Mutational analysis of an antibody Fv designed against ribosomal protein bS6

The target is bS6, a protein of the small ribosomal subunit of Dictyoglomus turgidum. The site spans a sheet face and neighboring loops, where hydrophobic side chains lie among charged ones. All structures and binding outcomes here are computed predictions, not measurements.

Target sequence: MRKYEIMCLISPELSEEDFKTLYEGIQQDIQNLGGEVQNVDVWGKRTLAYPVKKFTEGYYVVMNFLFPQTQLPEFERRLKLREKLLRYMITLLEKEE

Starting Fv: VH: QVQLQQSGPRLVRPSQTLSLTCAISGDSISNAIFFGSWIRQSPSRGLEWLGRTMLGGRSSNDYAVSVKSRITVNPDTSRNQFTLQLNSVTPEDTALYYCARGVLLYESFGVPFEYWGQGTLVTVSS VL: QSALTQPASVSGSPGQSITISCTGTSSDIGGYDAVSWYQQHPDKAPKVLLYEVSKRPSGVSSRFSGSKSGNTASLTISGLQAEDQADYHCSSMRTIRRQVFGGGTKLTVL

Predicted structure:
Amino acid sequence: MRKYEIMCLISPELSEEDFKTLYEGIQQDIQNLGGEVQNVDVWGKRTLAYPVKKFTEGYYVVMNFLFPQTQLPEFERRLKLREKLLRYMITLLEKEE
Amino acid sequence: QVQLQQSGPRLVRPSQTLSLTCAISGDSISNAIFFGSWIRQSPSRGLEWLGRTMLGGRSSNDYAVSVKSRITVNPDTSRNQFTLQLNSVTPEDTALYYCARGVLLYESFGVPFEYWGQGTLVTVSS
Amino acid sequence: QSALTQPASVSGSPGQSITISCTGTSSDIGGYDAVSWYQQHPDKAPKVLLYEVSKRPSGVSSRFSGSKSGNTASLTISGLQAEDQADYHCSSMRTIRRQVFGGGTKLTVL
Repeated sequence: MRKYEIMCLISPELSEEDFKTLYEGIQQDIQNLGGEVQNVDVWGKRTLAYPVKKFTEGYYVVMNFLFPQTQLPEFERRLKLREKLLRYMITLLEKEE
Repeated sequence: QVQLQQSGPRLVRPSQTLSLTCAISGDSISNAIFFGSWIRQSPSRGLEWLGRTMLGGRSSNDYAVSVKSRITVNPDTSRNQFTLQLNSVTPEDTALYYCARGVLLYESFGVPFEYWGQGTLVTVSS
Repeated sequence: QSALTQPASVSGSPGQSITISCTGTSSDIGGYDAVSWYQQHPDKAPKVLLYEVSKRPSGVSSRFSGSKSGNTASLTISGLQAEDQADYHCSSMRTIRRQVFGGGTKLTVL
């Protein structure tokens, strides 16, 4: 198990409720693939400095999680199927602090 | 044009709280993701990022491990400002303190310190 | 938090190109395309030169360029001029939430 961080940019078309359902679905994928979500930091709906897929806004959420490295390809495969997840970035944290 | 103006005391006694304010002019805090950061500089340590707060919208604060037990950074959206409080200071906290505003971009991590304040030399001495 | 590693000083003659390195780890420079560079003249605040490894803000000369390979980022100054004499600082994301600076490099123009 290694420590990871993910930043998600999610379509502004979603309601606040549907945004929450989406990032909670990502948390469920982390758990189902043998991980553990340690922190969820919801940054909310924000103006983008440059458009993404013609949107000038988007929802941001950042999560810290423990995850088996061997499952990263499957996790990313599932992320890419989420049409309303516009962008994401996963990074490996070498040390907890 | 965006300008950052710092204010606060330049002399602080050991064990007291260092408090600084950074006022932003030439732009209002918007719904974009802006961060107000505090950075300090000393000959022995160079530039040292201390922490940041999200400006506008939801409160979100991030702190350097070295100071996280003593630091608070707060936005003041109504005044277009953000503040530093560093508790329990020692002579090792003597430094030139800067504020900076950064912006997050969607595809990467943006410009973390786009605009800088003028700097405030803070001396911690008995 | 560990500082990124920069050479303490570099020097060059007018008209030459020089390169300043900034080395971190797979957790910062290697893990993100989030390197930024700052120029600091004596008694002045730092000024951003580059962000996201190689992007220049408006008003920054094209003589400044940036690159990254593995865990090392580089700032290159071509056509070195006297006014380039300054301190140069690199910065990167350590995590999505945390920043780290390099130790700084003093550039002397001979």

Numbering is sequential along each chain. Binder residues are labeled VH or VL, and unlabeled residues belong to the target. Each candidate is made from and compared with the reference, the best design so far.

Candidate 1 combines VH N31D, VH M54Q and VL I96L. In the starting design, VH Asn31 hydrogen-bonds to the Lys45 and Thr47 backbone, VH Met54 rests on Trp43, and VL Ile96 contacts Glu5 and Met7. The set is predicted to disfavor binding. No reliable pose emerges, leaving the cause open.

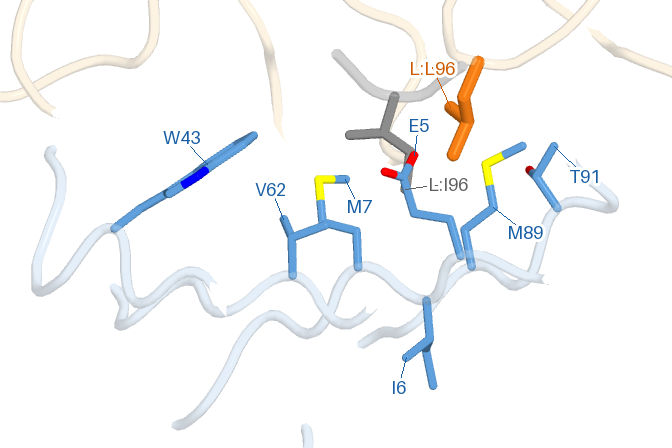
VL I96L near Glu5, Met7 and Thr91, with the old side chain gray, the new one orange and target residues blue. These views use one predicted model apiece and draw its polar contacts as dashes; the text goes by what most predictions agree on, which may be fewer bonds.

Candidate 2 carries VH A32R, VH F34N and VH V103P. Of the old residues, only VH Ala32 steadily touches the target, at Thr47. The mutations make the modelled Fv bind far better, and all three enter the reference. VH Arg32 reaches Ala49 as well as Thr47, VH Arg58 gains a salt bridge to Asp41, and VH Phe109 adds Tyr88. Arginine's length and a loop stiffened by proline may both help, but neither is tested alone.

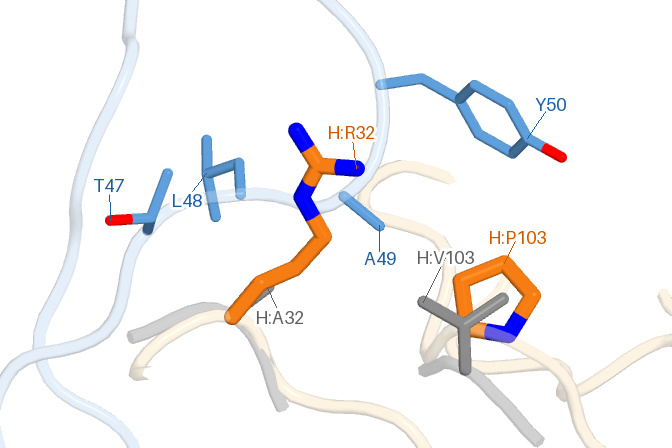
VH A32R and VH V103P beside Thr47, Leu48, Ala49 and Tyr50.

Candidate 3 introduces VH R32W, VH R58M and VL I96H. The two arginines engage Thr47 and Ala49, and Asp41 and Val42, respectively, while VL Ile96 sits among Glu5, Ile6, Met7, Val62 and Thr91. The expectation is much weaker binding. VH Trp32 adds Leu48, but VH Met58 lies on Trp43, salt bridges to Asp41 disappear, and VL His96 moves to Leu93. Lost charge pairing and a polar ring at a largely hydrophobic patch are plausible causes.

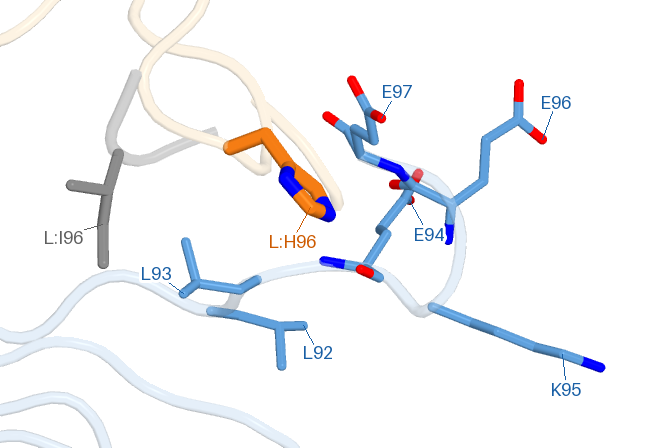
VL I96H near Leu93, Glu94 and Glu96, with the old binder overlaid on the new pose.

Candidate 4 makes VH I33V, VH F109S and VL T95R. VH Ile33 touches Trp43, Arg46 and Tyr60; VH Phe109 covers Met7, Tyr60 and Arg87 through Met89; VL Thr95 meets Leu93. This amounts to a large predicted downgrade, without a dependable pose. Shrinking two hydrophobic side chains probably removes important packing.

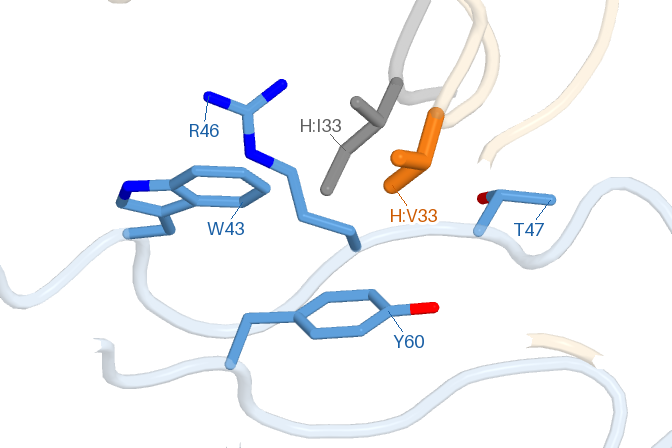
VH I33V among Trp43, Arg46, Thr47 and Tyr60.

Candidate 5 pairs VL I96L, at the patch around Met7, with VL R98Y, whose arginine has no stable contact. The pair strongly disfavors computed binding. VL Leu96 only grazes Thr91, losing the packing and the backbone hydrogen bond to Glu5. Either mutation could unseat the loop in this background.

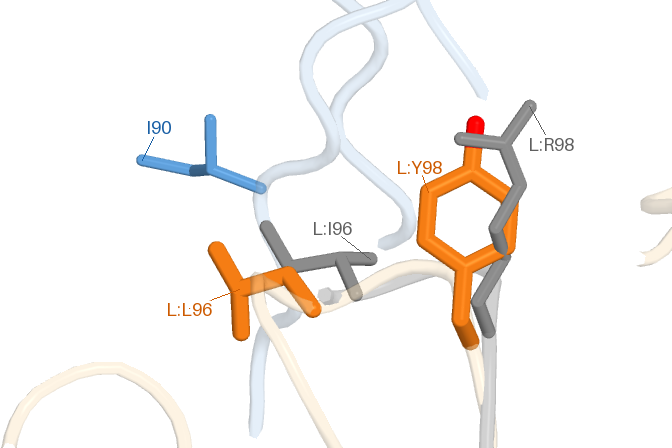
VL I96L and VL R98Y with Ile90, the old binder overlaid on the new pose.

Candidate 6 applies VH F109L and VL T95S to the ring spanning Met7, Tyr60 and Met89 and the threonine at Leu93. The Fv is predicted to bind far worse and cannot be placed with confidence. Together with candidate 4, this suggests a need for the broad aromatic ring, although both also alter VL Thr95.

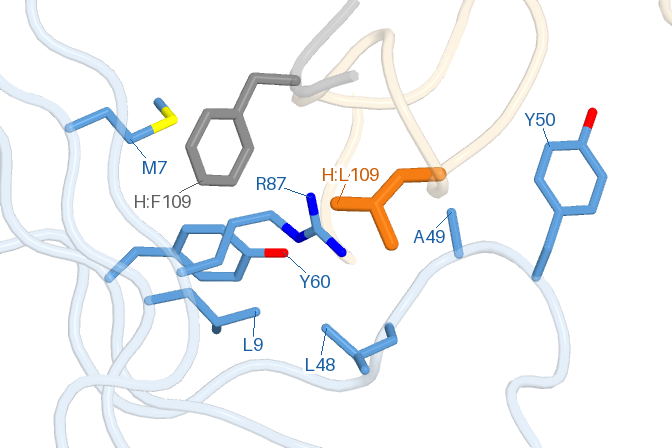
VH F109L near Met7, Leu9, Tyr60 and Arg87, overlaid on the earlier pose.

Candidate 7 contains VH R58G, VH L104W and VH E107K. VH Arg58 pairs with Asp41, VH Leu104 contacts Met7, Trp43 and Tyr60, and the VH Glu107 backbone bonds to Arg87. Binding is expected to weaken sharply. The salt bridge goes, VH Trp104 misses Tyr60, VH Lys107 scarcely reaches Arg87, and VH Phe109 loses much of its packing. Crowding by tryptophan and repulsion between lysine and Arg87 may contribute.

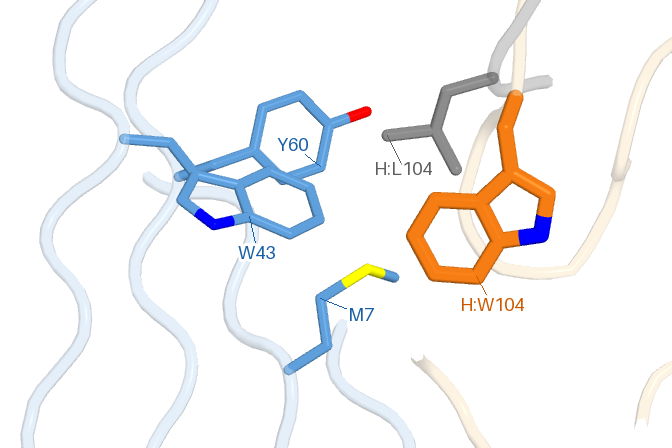
VH L104W against Met7, Trp43 and Tyr60.

Candidate 8 brings VH N31D, VH Y106F and VH E107D, at residues touching Arg46, Val52 and Arg87, respectively. The result is a predicted downgrade. VH Asp31 only brushes Thr47, VH Asp107 adds a hydrogen bond to Tyr60, and VH Phe106 moves onto the patch around Met7 and Tyr88, both of which VH Phe109 loses. The two rings appear to compete for one surface.

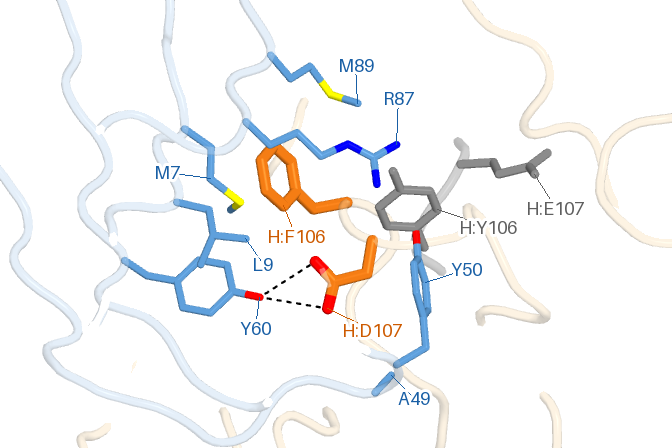
VH Y106F and VH E107D near Met7, Tyr60 and Arg87, with the old binder overlaid on the new pose.

Candidate 9 combines VH N31Y, VH Y106H and VL R97Y. VH Asn31 touches Arg46, VH Tyr106 touches Val52, and VL Arg97 forms salt bridges with Glu5 and Asp41. The set heavily disfavors modelled binding, and the pose is unresolved. Removing a positive charge beside two acids is one likely cost.

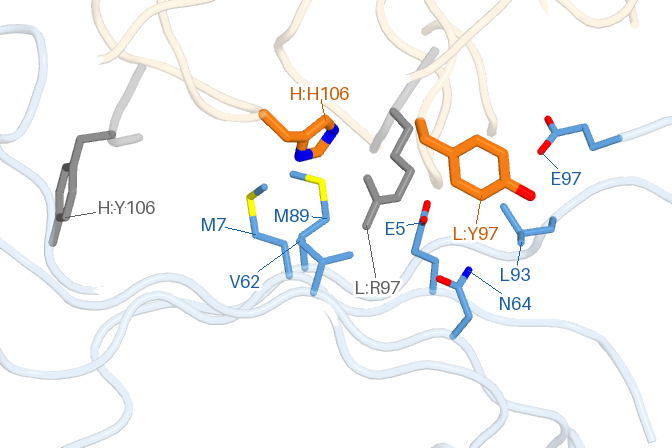
VL R97Y and VH Y106H overlaid on the earlier pose, with Glu5, Met7, Met89 and Leu93.

Candidate 10 carries VH R58S, VH S60R and VH P112I. VH Arg58 engages Asp41 and the Val42 backbone, whereas the other two lack steady contacts. The Fv is predicted to bind better, and this becomes the reference. VH Ser58 hydrogen-bonds to Asp41, VH Arg60 forms a salt bridge with Glu5, and both lie against Trp43. VH Ile112 and VL Tyr51 gain Tyr50. Relocated charge and wider packing could each explain the gain.

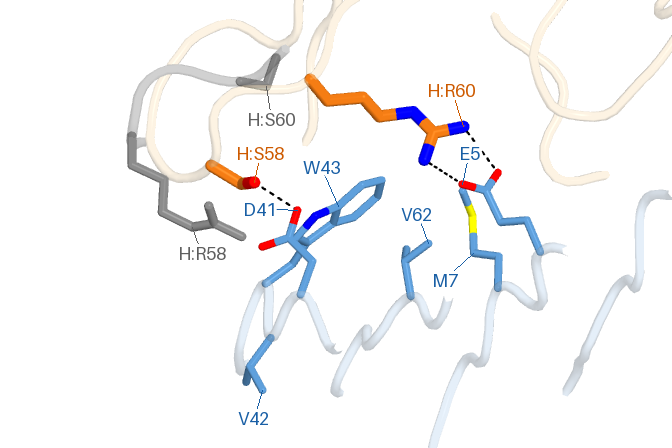
VH R58S and VH S60R near Glu5, Asp41 and Trp43.

Candidate 11 introduces VH R60Y, VH L105F and VL M93F. VH Arg60 contacts Glu5 and Trp43, VH Leu105 contacts Tyr50, and VL Met93 contacts Met89. The expectation is weaker binding. VL Phe93 keeps Met89, but VH Tyr60 offers Glu5 a hydrogen bond in place of a salt bridge, and VH Phe105 and VH Ile112 both miss Tyr50. The added rings apparently fail to offset these losses.

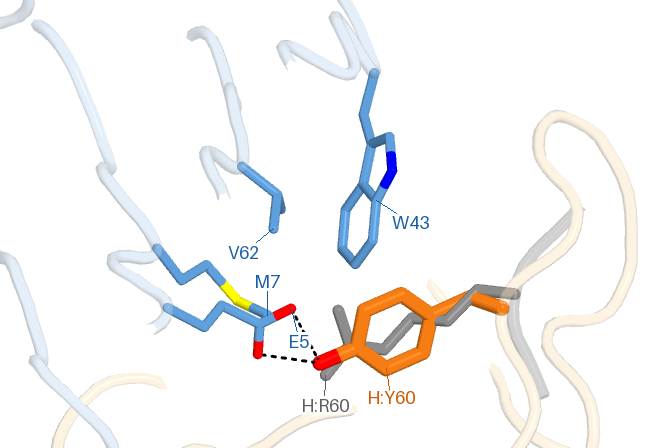
VH R60Y beside Glu5, Met7, Trp43 and Val62.

Candidate 12 makes VH S30G, VH S59A and VL R98P. Neither serine holds the target, while VL Arg98 forms a salt bridge and a hydrogen bond with Glu96. This counts as a computed downgrade. VL Pro98 loses Glu96, and its loop neighbors lose packing at Met89 and Glu96, suggesting that proline distorts the loop.

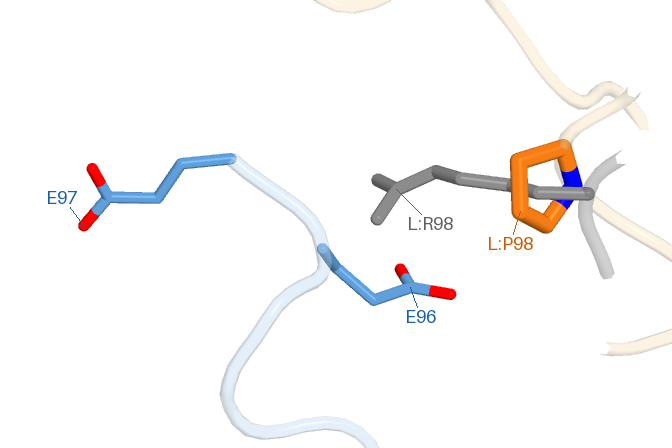
VL R98P near Glu96 and Glu97.

Candidate 13 contains VH R60G, VH E114L and VL T95I. VH Arg60 pairs with Glu5, VH Glu114 hydrogen-bonds to Tyr50, and VL Thr95 touches Thr91 and bonds to Glu96. The set is predicted to disfavor binding strongly. VH Gly60 and VH Leu114 make little or no contact, and VL Ile95 relocates to Met7 and Trp43. None of the replacements can form the former polar bonds, which probably helped orient the Fv.

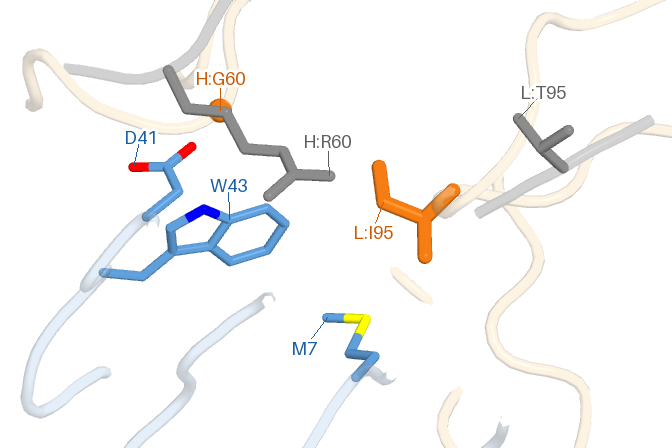
VL T95I and VH R60G near Met7, Asp41 and Trp43, with the old binder overlaid on the new pose.

Candidate 14 brings VH S58G, VH S108E and VL Y51V. VH Ser58 engages Asp41 and Trp43, VH Ser108 skims Met89, and framework residue VL Tyr51 lies against Tyr50. The modelled Fv binds far worse. VH Glu108 remains marginal, VH Gly58 loses both partners, and VL Val51, VH Ile112 and VH Glu114 all lose Tyr50. Loosening at two separate parts of the site is the likely reason.

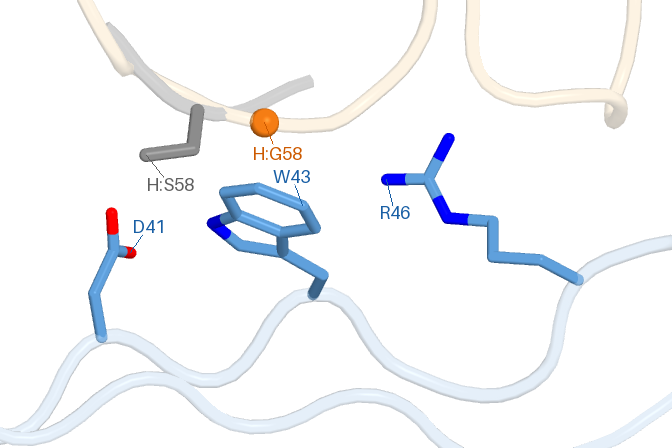
VH S58G beside Asp41, Trp43 and Arg46.

Candidate 15 combines VH I33L, VH E107Q and VH F109I. VH Ile33 contacts Trp43, Arg46 and Tyr60, VH Glu107 forms a salt bridge with Arg87, and VH Phe109 spans Met7, Leu9, Tyr60 and Arg87 through Met89. Binding is expected to weaken greatly. VH Leu33 keeps its partners, but VH Ile109 retains only Met7 and Met89, the pose shifts, and VH Gln107 and VH Arg60 lack the earlier salt bridges. Loss of the ring is again a suspect.

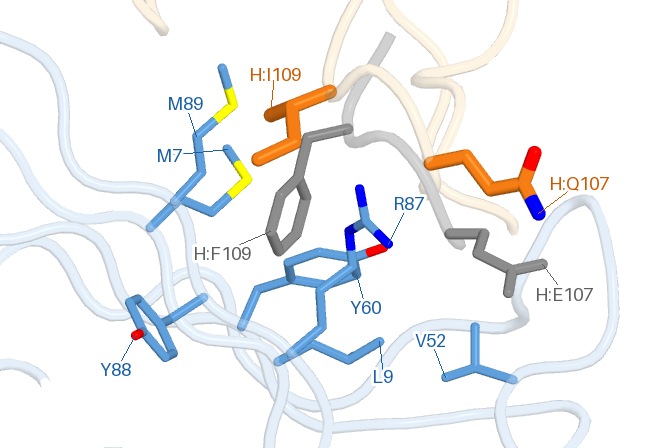
VH F109I and VH E107Q among Met7, Leu9, Tyr60, Arg87 and Met89.

Candidate 16 pairs VH E107Q, at the salt bridge to Arg87, with VL I96L, whose isoleucine touches Met7, Met89 and Thr91. The pair is a predicted upgrade and joins the reference. VH Gln107 only brushes Val52 and Arg87, while VL Leu96 adds Glu5, Ile6 and a backbone hydrogen bond to Thr91. The salt bridge thus seems dispensable. Leucine also appears in candidates 1 and 5, so its value probably depends on the surrounding residues.

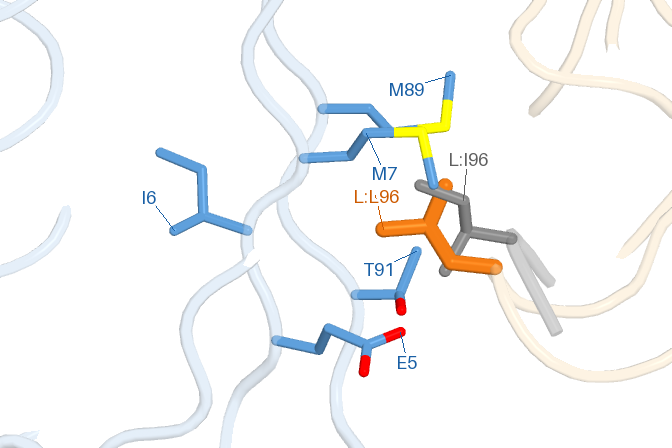
VL I96L among Glu5, Ile6, Met7, Met89 and Thr91.

Candidate 17 carries VH I29D, VL A34G and VL R98Y. Only VL Arg98 has a steady partner, Glu96. The set has a roughly neutral influence on predicted binding, and the reference stands. No new residue makes lasting contact, and VL Leu96 loses its hydrogen bond to Thr91. Losing the Glu96 salt bridge seems to cost little, which supports loop distortion as the explanation for candidate 12.

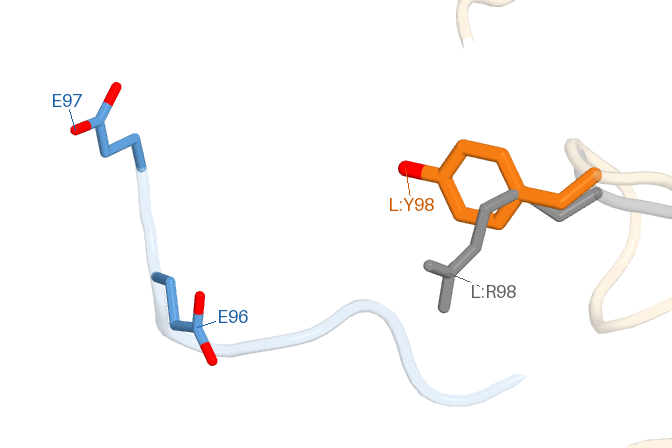
VL R98Y near Glu96 and Glu97.

Candidate 18 makes VH R60S and VL L96I, restoring starting residues where arginine engages Glu5 and Trp43 and leucine covers the patch around Met7. The Fv is computed to bind far worse. VL Ile96 keeps the packing but not the Thr91 hydrogen bond, and VH Ser60 loses Glu5 and hardly reaches Trp43. Since candidate 17 tolerates losing that hydrogen bond, the missing arginine is the likelier cause.

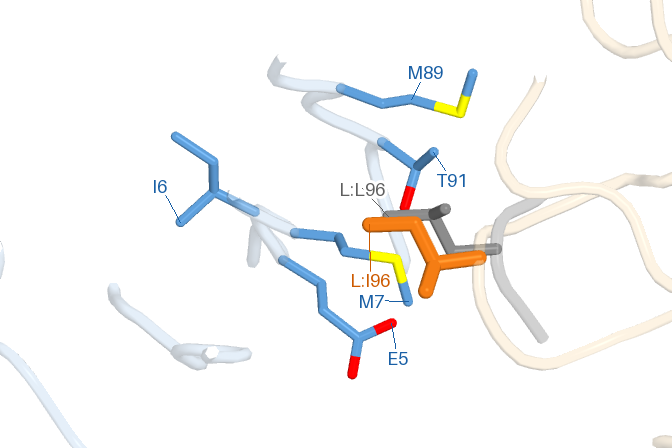
VL L96I among Glu5, Ile6, Met7, Met89 and Thr91.

The best design is candidate 16, predicted to bind far better than the start, with a confidently modelled interface. It carries A32R, F34N, R58S, S60R, V103P, E107Q and P112I in VH, and I96L in VL.

Final Fv: VH: QVQLQQSGPRLVRPSQTLSLTCAISGDSISNRINFGSWIRQSPSRGLEWLGRTMLGGSSRNDYAVSVKSRITVNPDTSRNQFTLQLNSVTPEDTALYYCARGPLLYQSFGVIFEYWGQGTLVTVSS VL: QSALTQPASVSGSPGQSITISCTGTSSDIGGYDAVSWYQQHPDKAPKVLLYEVSKRPSGVSSRFSGSKSGNTASLTISGLQAEDQADYHCSSMRTLRRQVFGGGTKLTVL

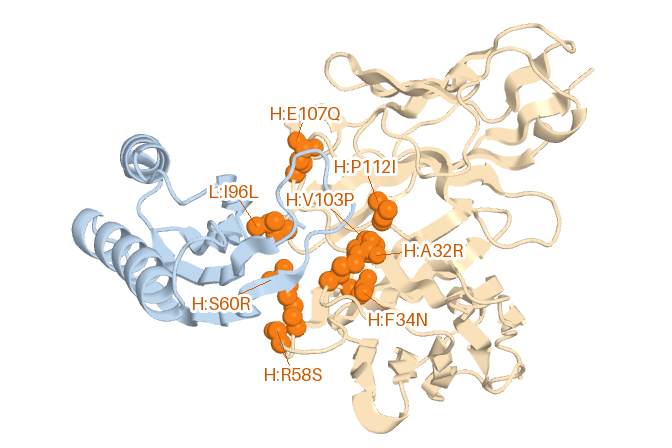
The final complex, with the target pale blue, the binder pale orange and side chains that differ from the start as orange spheres.

The predictions favor hydrophobic cover of the sheet face, although every mutation is tested in company and individual roles remain inferred. VH Phe109 lays an aromatic ring across Met7, Leu9, Tyr60 and Met89, supported by aliphatic VH Ile33, VH Leu104 and VL Leu96. Tyr50 is best surrounded by VH Leu105, VH Ile112 and VL Tyr51, with a hydrogen bond from VH Glu114. Along the rim, the models prefer positive charge at VH Arg60 and VL Arg97 facing Glu5, a hydrogen-bond donor such as VH Ser58 facing Asp41, and the long VH Arg32 over Thr47 and Ala49. They argue against shrinking VH Phe109, removing the charges near Glu5, placing glycine at VH 58, putting bulky rings at VH 104 or VH 105, and introducing histidine at VL 96 or proline at VL 98.